Client: A cysteine sits in the site on this target, Rho-binding antiterminator, with side chains from a 63-residue minibinder gathered around it.

The target sequence is: MSNPTTYTPIACAAYDYLEIAAMHREPVQLVLHDGTRLQAVACDVRVREQIEYFVVECAGAVQEIRLDQLVSIESLAQPPRFALIQIS

The starting binder is: NEKKIKEKIFFKLIYEAYNLLSKAKSEEEKFIIIRAYREILRKNYDLELIRKYFRILKKIFLP

Co-folded model of the target and the binder:
Amino acid sequence: MSNPTTYTPIACAAYDYLEIAAMHREPVQLVLHDGTRLQAVACDVRVREQIEYFVVECAGAVQEIRLDQLVSIESLAQPPRFALIQIS
Amino acid sequence: NEKKIKEKIFFKLIYEAYNLLSKAKSEEEKFIIIRAYREILRKNYDLELIRKYFRILKKIFLP
Repeated sequence: MSNPTTYTPIACAAYDYLEIAAMHREPVQLVLHDGTRLQAVACDVRVREQIEYFVVECAGAVQEIRLDQLVSIESLAQPPRFALIQIS
Repeated sequence: NEKKIKEKIFFKLIYEAYNLLSKAKSEEEKFIIIRAYREILRKNYDLELIRKYFRILKKIFLP
């Protein structure tokens, strides 16, 4: 059980897609649990204090998104490396 | 003693994953192996340590 700020690791299968996206700097659409939809370039997956973050570049700015905030990722590349993937 | 045993188990599991990856015939099989071992390890080991070694494995076997 977790409180609102407690990080819950995502499924490892989903984690692999985030690593693949970052490795190739894939252009992606992200949906977050708060309803946010974001188009960005995948940059990295980072870990700090046992929390995992997806690093993306959006509109020239880098931001970090906790992996457990992600609902889904979809490749926007042509051809896409993956279709719509559910994250958490 | 408990920390030393835990560390030995970590590297034993990394070594096992390496050996299975070296024998894998497809990218799909390699991802299955990686997911299985990461799932086992994340229950008891530091996520940064897991990320470090699994990135090494991926660089070798999924360039």

How do they meet?

Consultant: The binder's second helix lies over that cysteine, target Cys12, while its third helix reaches target Glu19 and the stretch from Asp44 to Glu52. All structures and outcomes here are computed rather than measured, with shifts in binding reflecting how a prediction model rates each variant's interface. Each trial alters the template, meaning the best binder so far.

Client: The first trial puts lysine in place of Leu47, lysine in place of Arg55 and glutamate in place of Lys59. What happens?

Consultant: Computed binding goes down sharply. Leu47 rests against target Gln50 and Glu52, while Arg55 forms salt bridges with target Glu19 and Asp44 and hydrogen bonds to the backbone of target Val45. Lys59 has no stable partner. Lysine may be unable to serve as many partners as arginine, but the variant cannot be placed reliably, so the cause is uncertain.

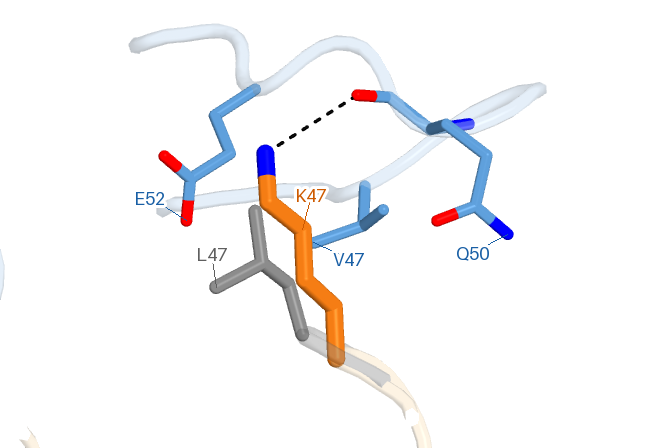
Lysine in place of Leu47 near target Val47, Gln50 and Glu52, with the old side chain gray, the new one orange and target residues blue. Dashes in these pictures mark polar contacts in a single prediction; the text counts only contacts that most of the models share.

Client: What about glutamine in place of Glu39 and serine in place of Leu47?

Consultant: The pair is predicted to be very damaging. In the template, Glu39 touches target Cys12; the variant has no dependable bound position. Serine may be too small to reproduce leucine's packing, though the two changes cannot be separated.

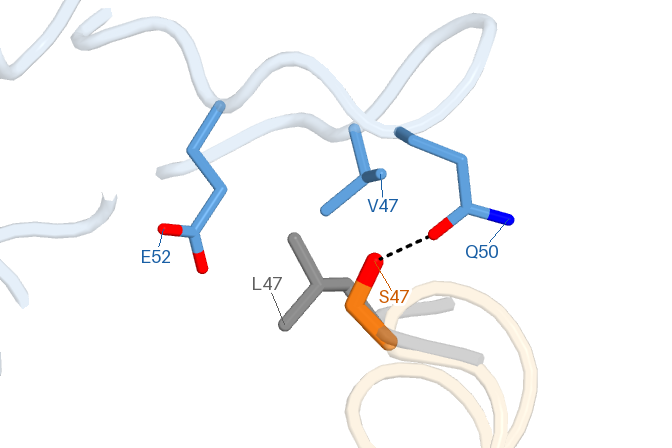
Serine in place of Leu47, beside target Val47, Gln50 and Glu52.

Client: And glutamine in place of Leu47, with tyrosine in place of Glu48?

Consultant: This underperforms badly in silico, so the starting design remains the template. Glu48 lies against target Val47, so both changes alter the packing along the same target stretch. That could explain the loss, but no credible complex emerges to show it.

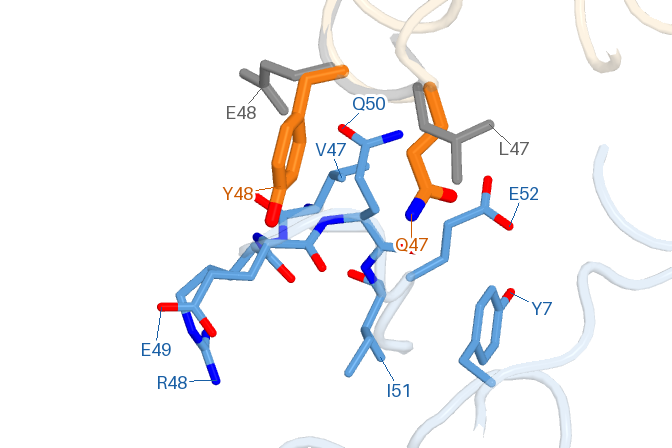
Glutamine in place of Leu47 and tyrosine in place of Glu48, overlaid on the template's pose near target Tyr7 and Val47 through Glu52.

Client: Next is serine in place of Arg35 and phenylalanine in place of Lys58.

Consultant: Computed binding goes up greatly, and both changes enter the template. Lys58 only grazes target Tyr15 and Glu19, whereas Phe58 lies against target Asp16, Glu19, Ile20 and Met23. Its ring plausibly covers the nonpolar isoleucine and methionine surface.

Ser35 keeps the contact with target Cys12, gives up Ala13 and hydrogen bonds to target Asp16. Binder Arg38 switches its salt bridge from target Glu52 to Asp16, and binder Phe31 gains target Ala13 and Tyr17. Either change, or both, could drive the gain.

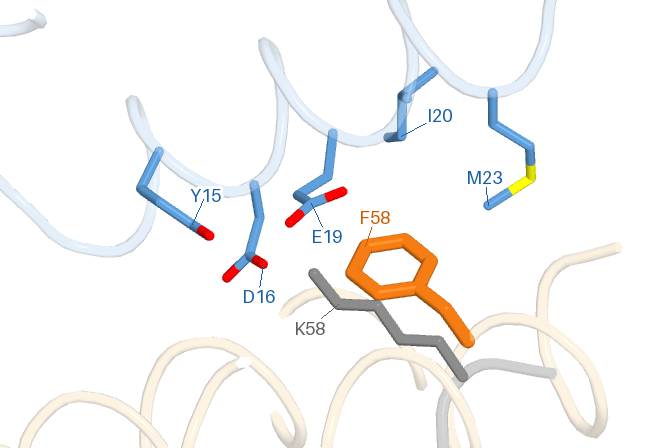
Phenylalanine in place of Lys58, with target Tyr15, Asp16, Glu19, Ile20 and Met23.

Client: How about tryptophan in place of Arg42, valine in place of Leu47 and tyrosine in place of Leu62?

Consultant: They are expected to reduce affinity severely. Arg42 touches target Cys12 and hydrogen bonds to the backbone of target Ile10, a reach that rigid tryptophan may not match. Valine shortens a side chain nestled against target Val47, Gln50 and Glu52, while Leu62 hardly reaches target Met23. The new contacts are too uncertain to describe.

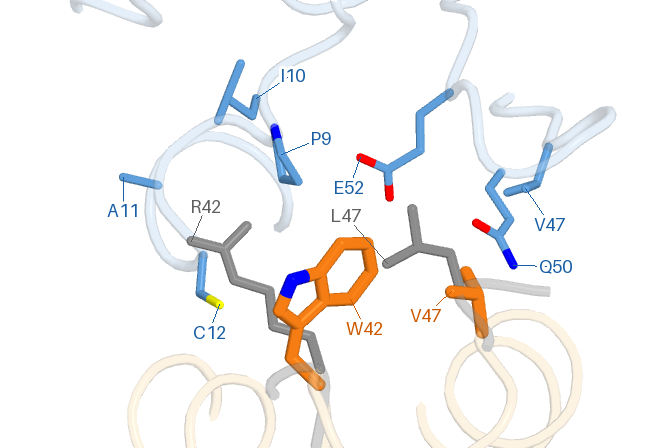
Tryptophan in place of Arg42 and valine in place of Leu47, with target Pro9 through Cys12, Val47, Gln50 and Glu52.

Client: What follows from alanine in place of Ile34, lysine in place of Leu47 and phenylalanine in place of Leu62?

Consultant: This set is predicted to be advantageous, and all three are carried forward. Phe62 packs against target Ile20, and its backbone hydrogen bonds to target His24, extending the interface along that helix. Lys47 retains packing with target Val47 and Glu52 and bonds to the backbone of target Gln50, as suits a long carbon chain with a polar tip. Position 34 skims target Asp16 either way. No single change can take the credit, but lysine at 47, part of an earlier loss, is evidently acceptable here.

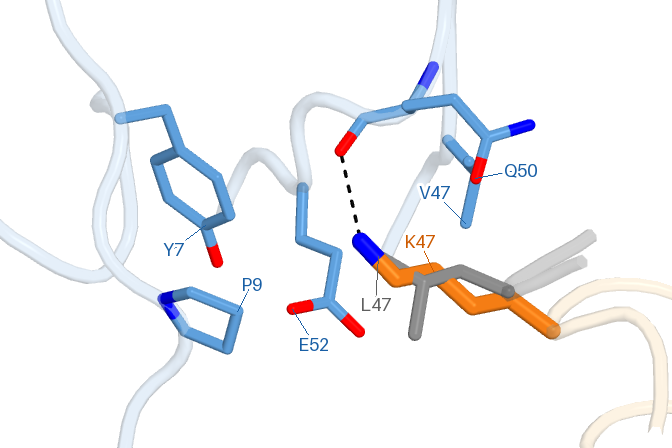
Lysine in place of Leu47, among target Tyr7, Pro9, Val47, Gln50 and Glu52.

Client: Then valine in place of Lys47 and glutamine in place of Phe58?

Consultant: The variant underperforms the template in silico. The new valine touches only target Val47, losing Gln50 and Glu52. Gln58 hydrogen bonds to target Asp16 and contacts Ile20 and Met23, but the added bond apparently cannot make up for losing the ring and the lysine together.

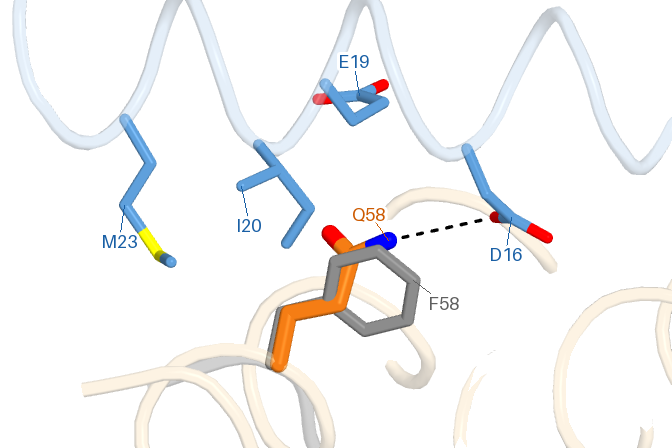
Glutamine in place of Phe58, facing target Asp16, Glu19, Ile20 and Met23.

Client: Suppose we have lysine in place of Ser35, arginine in place of Glu39 and tyrosine in place of Phe58.

Consultant: That is predicted to be strongly deleterious. Tyr58 preserves the ring's contacts and adds a hydrogen bond to target Asp16, and position 39 stays marginal. However, Lys35 loses target Cys12, and binder Arg42 and Lys47 lose their bonds to the target backbone. Those losses may matter, though the contacts do not fully explain so large a drop.

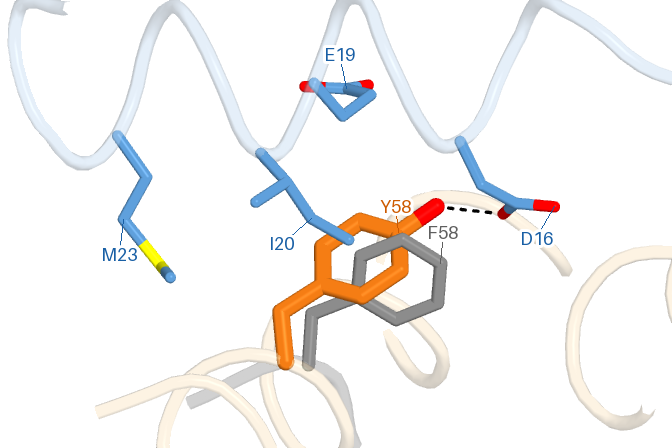
Tyrosine in place of Phe58, beside target Asp16, Glu19, Ile20 and Met23.

Client: What of isoleucine in place of Arg42 and threonine in place of Phe58?

Consultant: Computed binding falls steeply. Isoleucine's side chain cannot hydrogen bond to target Ile10, and it loses target Cys12 too. Thr58 reaches target Ile20 and Met23 but not Asp16 or Glu19. New salt bridges elsewhere, including binder Lys47 to target Glu52, seem insufficient compensation.

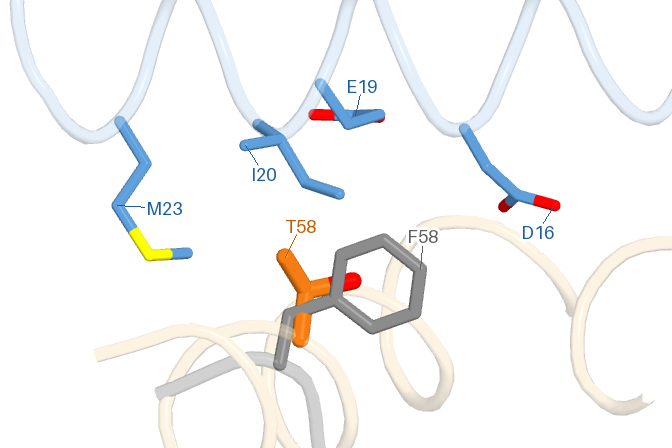
Threonine in place of Phe58, near target Asp16, Glu19, Ile20 and Met23.

Client: And valine in place of Arg38, serine in place of Arg42 and isoleucine in place of Glu48?

Consultant: A large reduction in affinity is expected. Arg38 lies against target Cys12 and Tyr15 and pairs with Asp16. Shortening both arginines probably strips away polar bonds and packing around the cysteine. With no trustworthy placement, it is unclear whether Ile48 still meets target Val47.

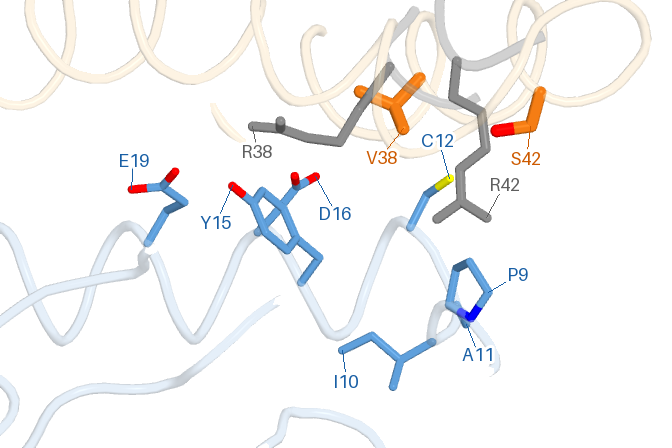
Valine in place of Arg38 and serine in place of Arg42, with target Pro9 through Cys12, Tyr15, Asp16 and Glu19.

Client: What does arginine in place of Ser35 do, with lysine in place of Phe58?

Consultant: Restoring these starting residues is predicted to be highly damaging. Ser35's close fit at target Cys12 and Ala13 and Phe58's cover over target Ile20 give way to an undefined binding arrangement. This supports the pair's value without separating them, and hints that binder Lys47 may depend on their presence.

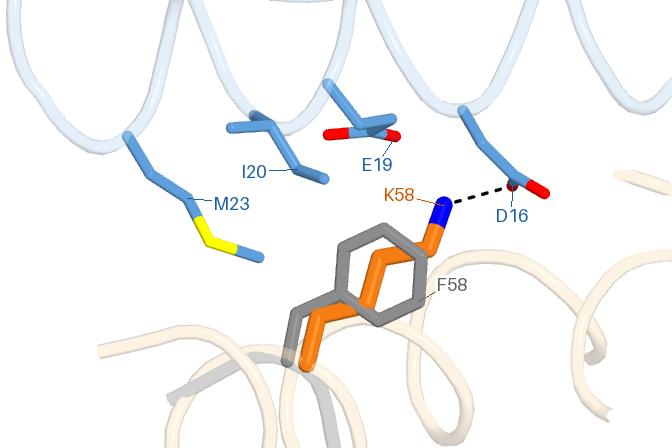
Lysine in place of Phe58, opposite target Asp16, Glu19, Ile20 and Met23.

Client: Now phenylalanine in place of Arg42, asparagine in place of Lys47 and valine in place of Phe62?

Consultant: Computed binding goes down. Phe42 keeps target Cys12 but lacks the bond to Ile10, and Asn47 only brushes target Val47 and Glu52. Val62 preserves both the packing against target Ile20 and the backbone bond to target His24, so the other two changes are likelier causes.

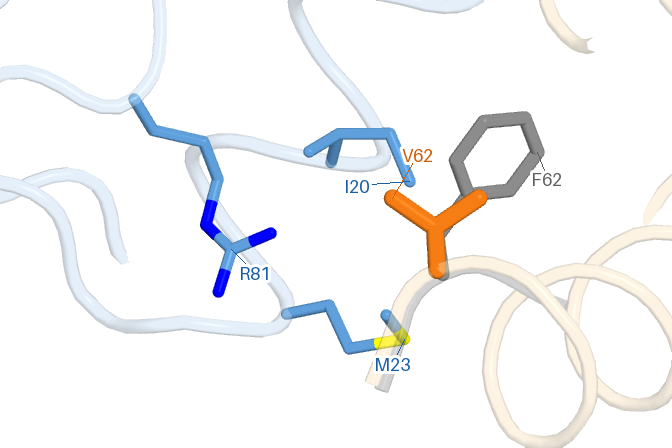
Valine in place of Phe62, with target Ile20, Met23 and Arg81.

Client: How do valine in place of Phe31, alanine in place of Arg51 and aspartate in place of Phe58 fare?

Consultant: They underperform by a wide margin in silico. No convincing complex forms, so the reasons are inferred. Valine offers less surface to target Tyr17 and Ile20, alanine cannot reproduce Arg51's bond to the backbone of target Val45, and aspartate would bring negative charge beside target Asp16 and Glu19.

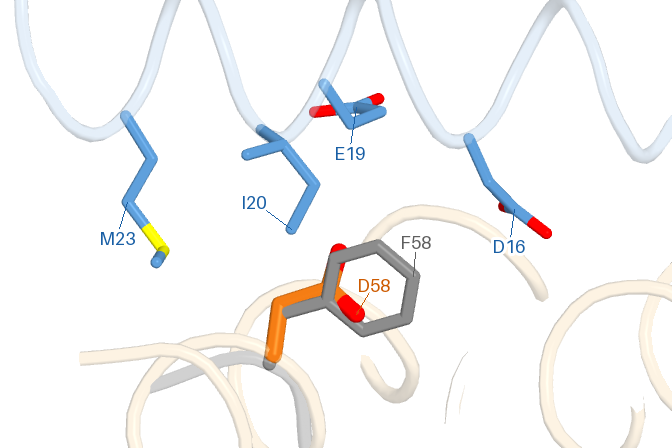
Aspartate in place of Phe58, overlaid on the template's pose near target Asp16, Glu19, Ile20 and Met23.

Client: What about histidine in place of Arg38 and lysine in place of Arg55?

Consultant: Together they are predicted to be very deleterious. The binder shifts, and His38 lies against target Glu19 and Ile20, with a hydrogen bond to Asp16 replacing the salt bridge. Lys55 holds none of arginine's partners, target Glu19, Asp44 and Val45. Both trials with lysine here fare poorly, suggesting that arginine's branched, multiple-donor tip matters beyond its charge.

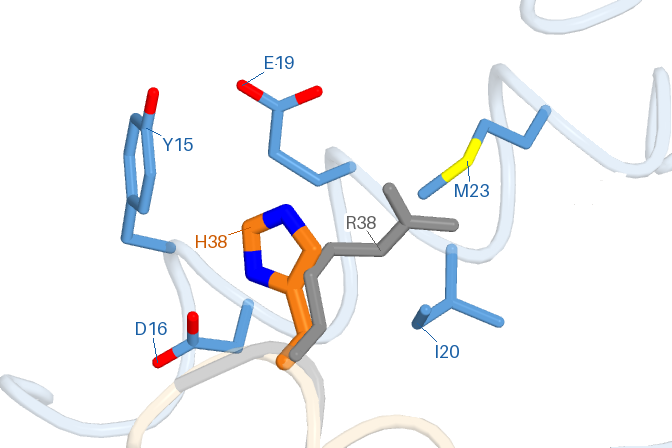
Histidine in place of Arg38, with the template overlaid on the new pose near target Tyr15, Asp16, Glu19, Ile20 and Met23.

Client: And glutamate in place of Phe31, aspartate in place of Glu39 and alanine in place of Glu48?

Consultant: Predicted affinity drops heavily, and the binder's position is unresolved. Glutamate would put a charge where the ring covers target Tyr17 and Ile20, close to acidic Asp16. Alanine may also lose target Val47, whereas Glu39 has little contact to lose.

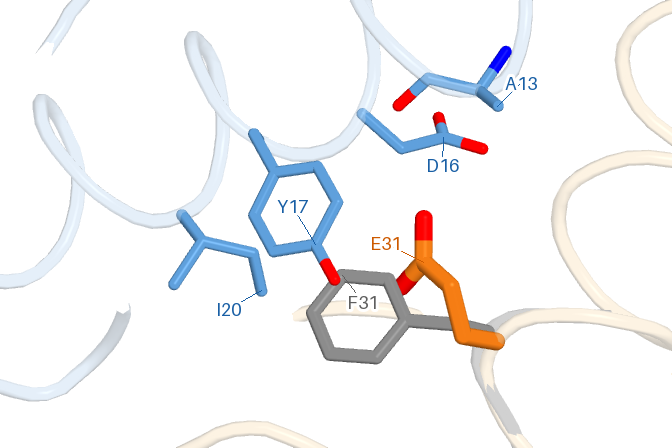
Glutamate in place of Phe31, overlaid on the template's pose near target Ala13, Asp16, Tyr17 and Ile20.

Client: What happens with arginine in place of Ser35, tyrosine in place of Phe58 and leucine in place of Phe62?

Consultant: The combination is expected to reduce affinity greatly. Two contacts with target Ile20 change at once, and there is no reliable structure to inspect. Every trial replacing Ser35 with a long basic residue fares badly, perhaps through crowding near target Cys12, but each also replaces Phe58.

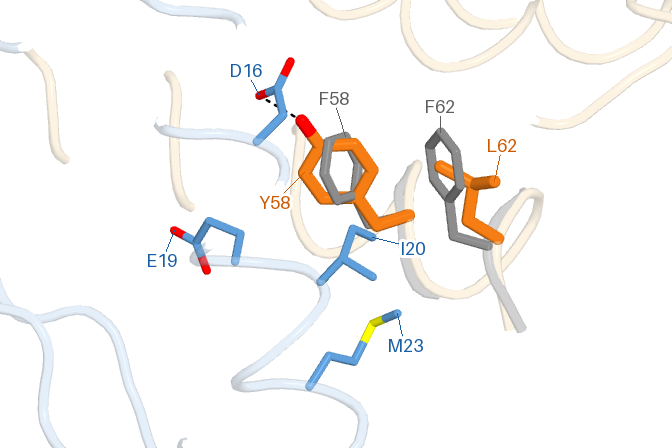
Tyrosine in place of Phe58 and leucine in place of Phe62, with target Asp16, Glu19, Ile20 and Met23.

Client: Which design comes out best overall?

Consultant: The template from the sixth trial, carrying Ala34, Ser35, Lys47, Phe58 and Phe62. It far outperforms the starting design in silico, and its interface is confidently predicted.

Its sequence is: NEKKIKEKIFFKLIYEAYNLLSKAKSEEEKFIIASAYREILRKNYDKELIRKYFRILFKIFFP

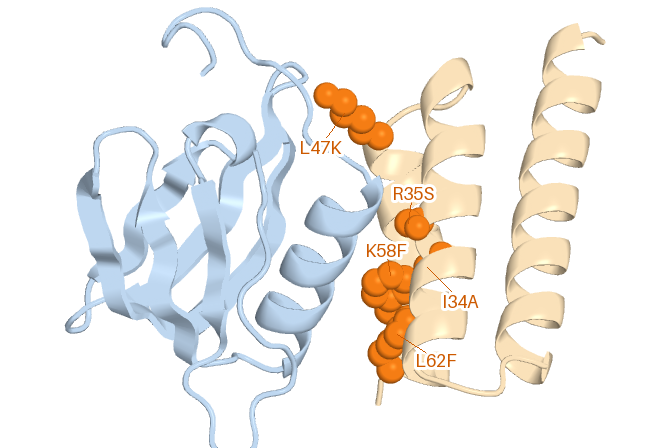
The whole final complex, with the target pale blue, the binder pale orange and side chains that differ from the start as orange spheres.

Client: So what does this target want from a binder?

Consultant: The predictions favor nonpolar cover around target Ile20, supplied by binder Phe31, Phe58 and Phe62, although valine makes the same contacts at 62. Near target Cys12, they favor a small serine at binder position 35, with Arg38 reaching target Asp16 and Arg42 reaching the backbone of target Ile10. On the binder's third helix, they favor Arg51 and Arg55 against the backbone of target Val45, with Arg55 also bridging target Glu19 and Asp44. Binder position 47 seems to need the reach of leucine or, in the later template, lysine, with Glu48 packing alongside.

The predictions disfavor acidic residues at binder positions 31 and 58, short side chains at 47, long basic ones at 35, and replacing Phe58 or those four arginines, even with similar residues. Because every trial combines changes, each of these preferences remains an inference.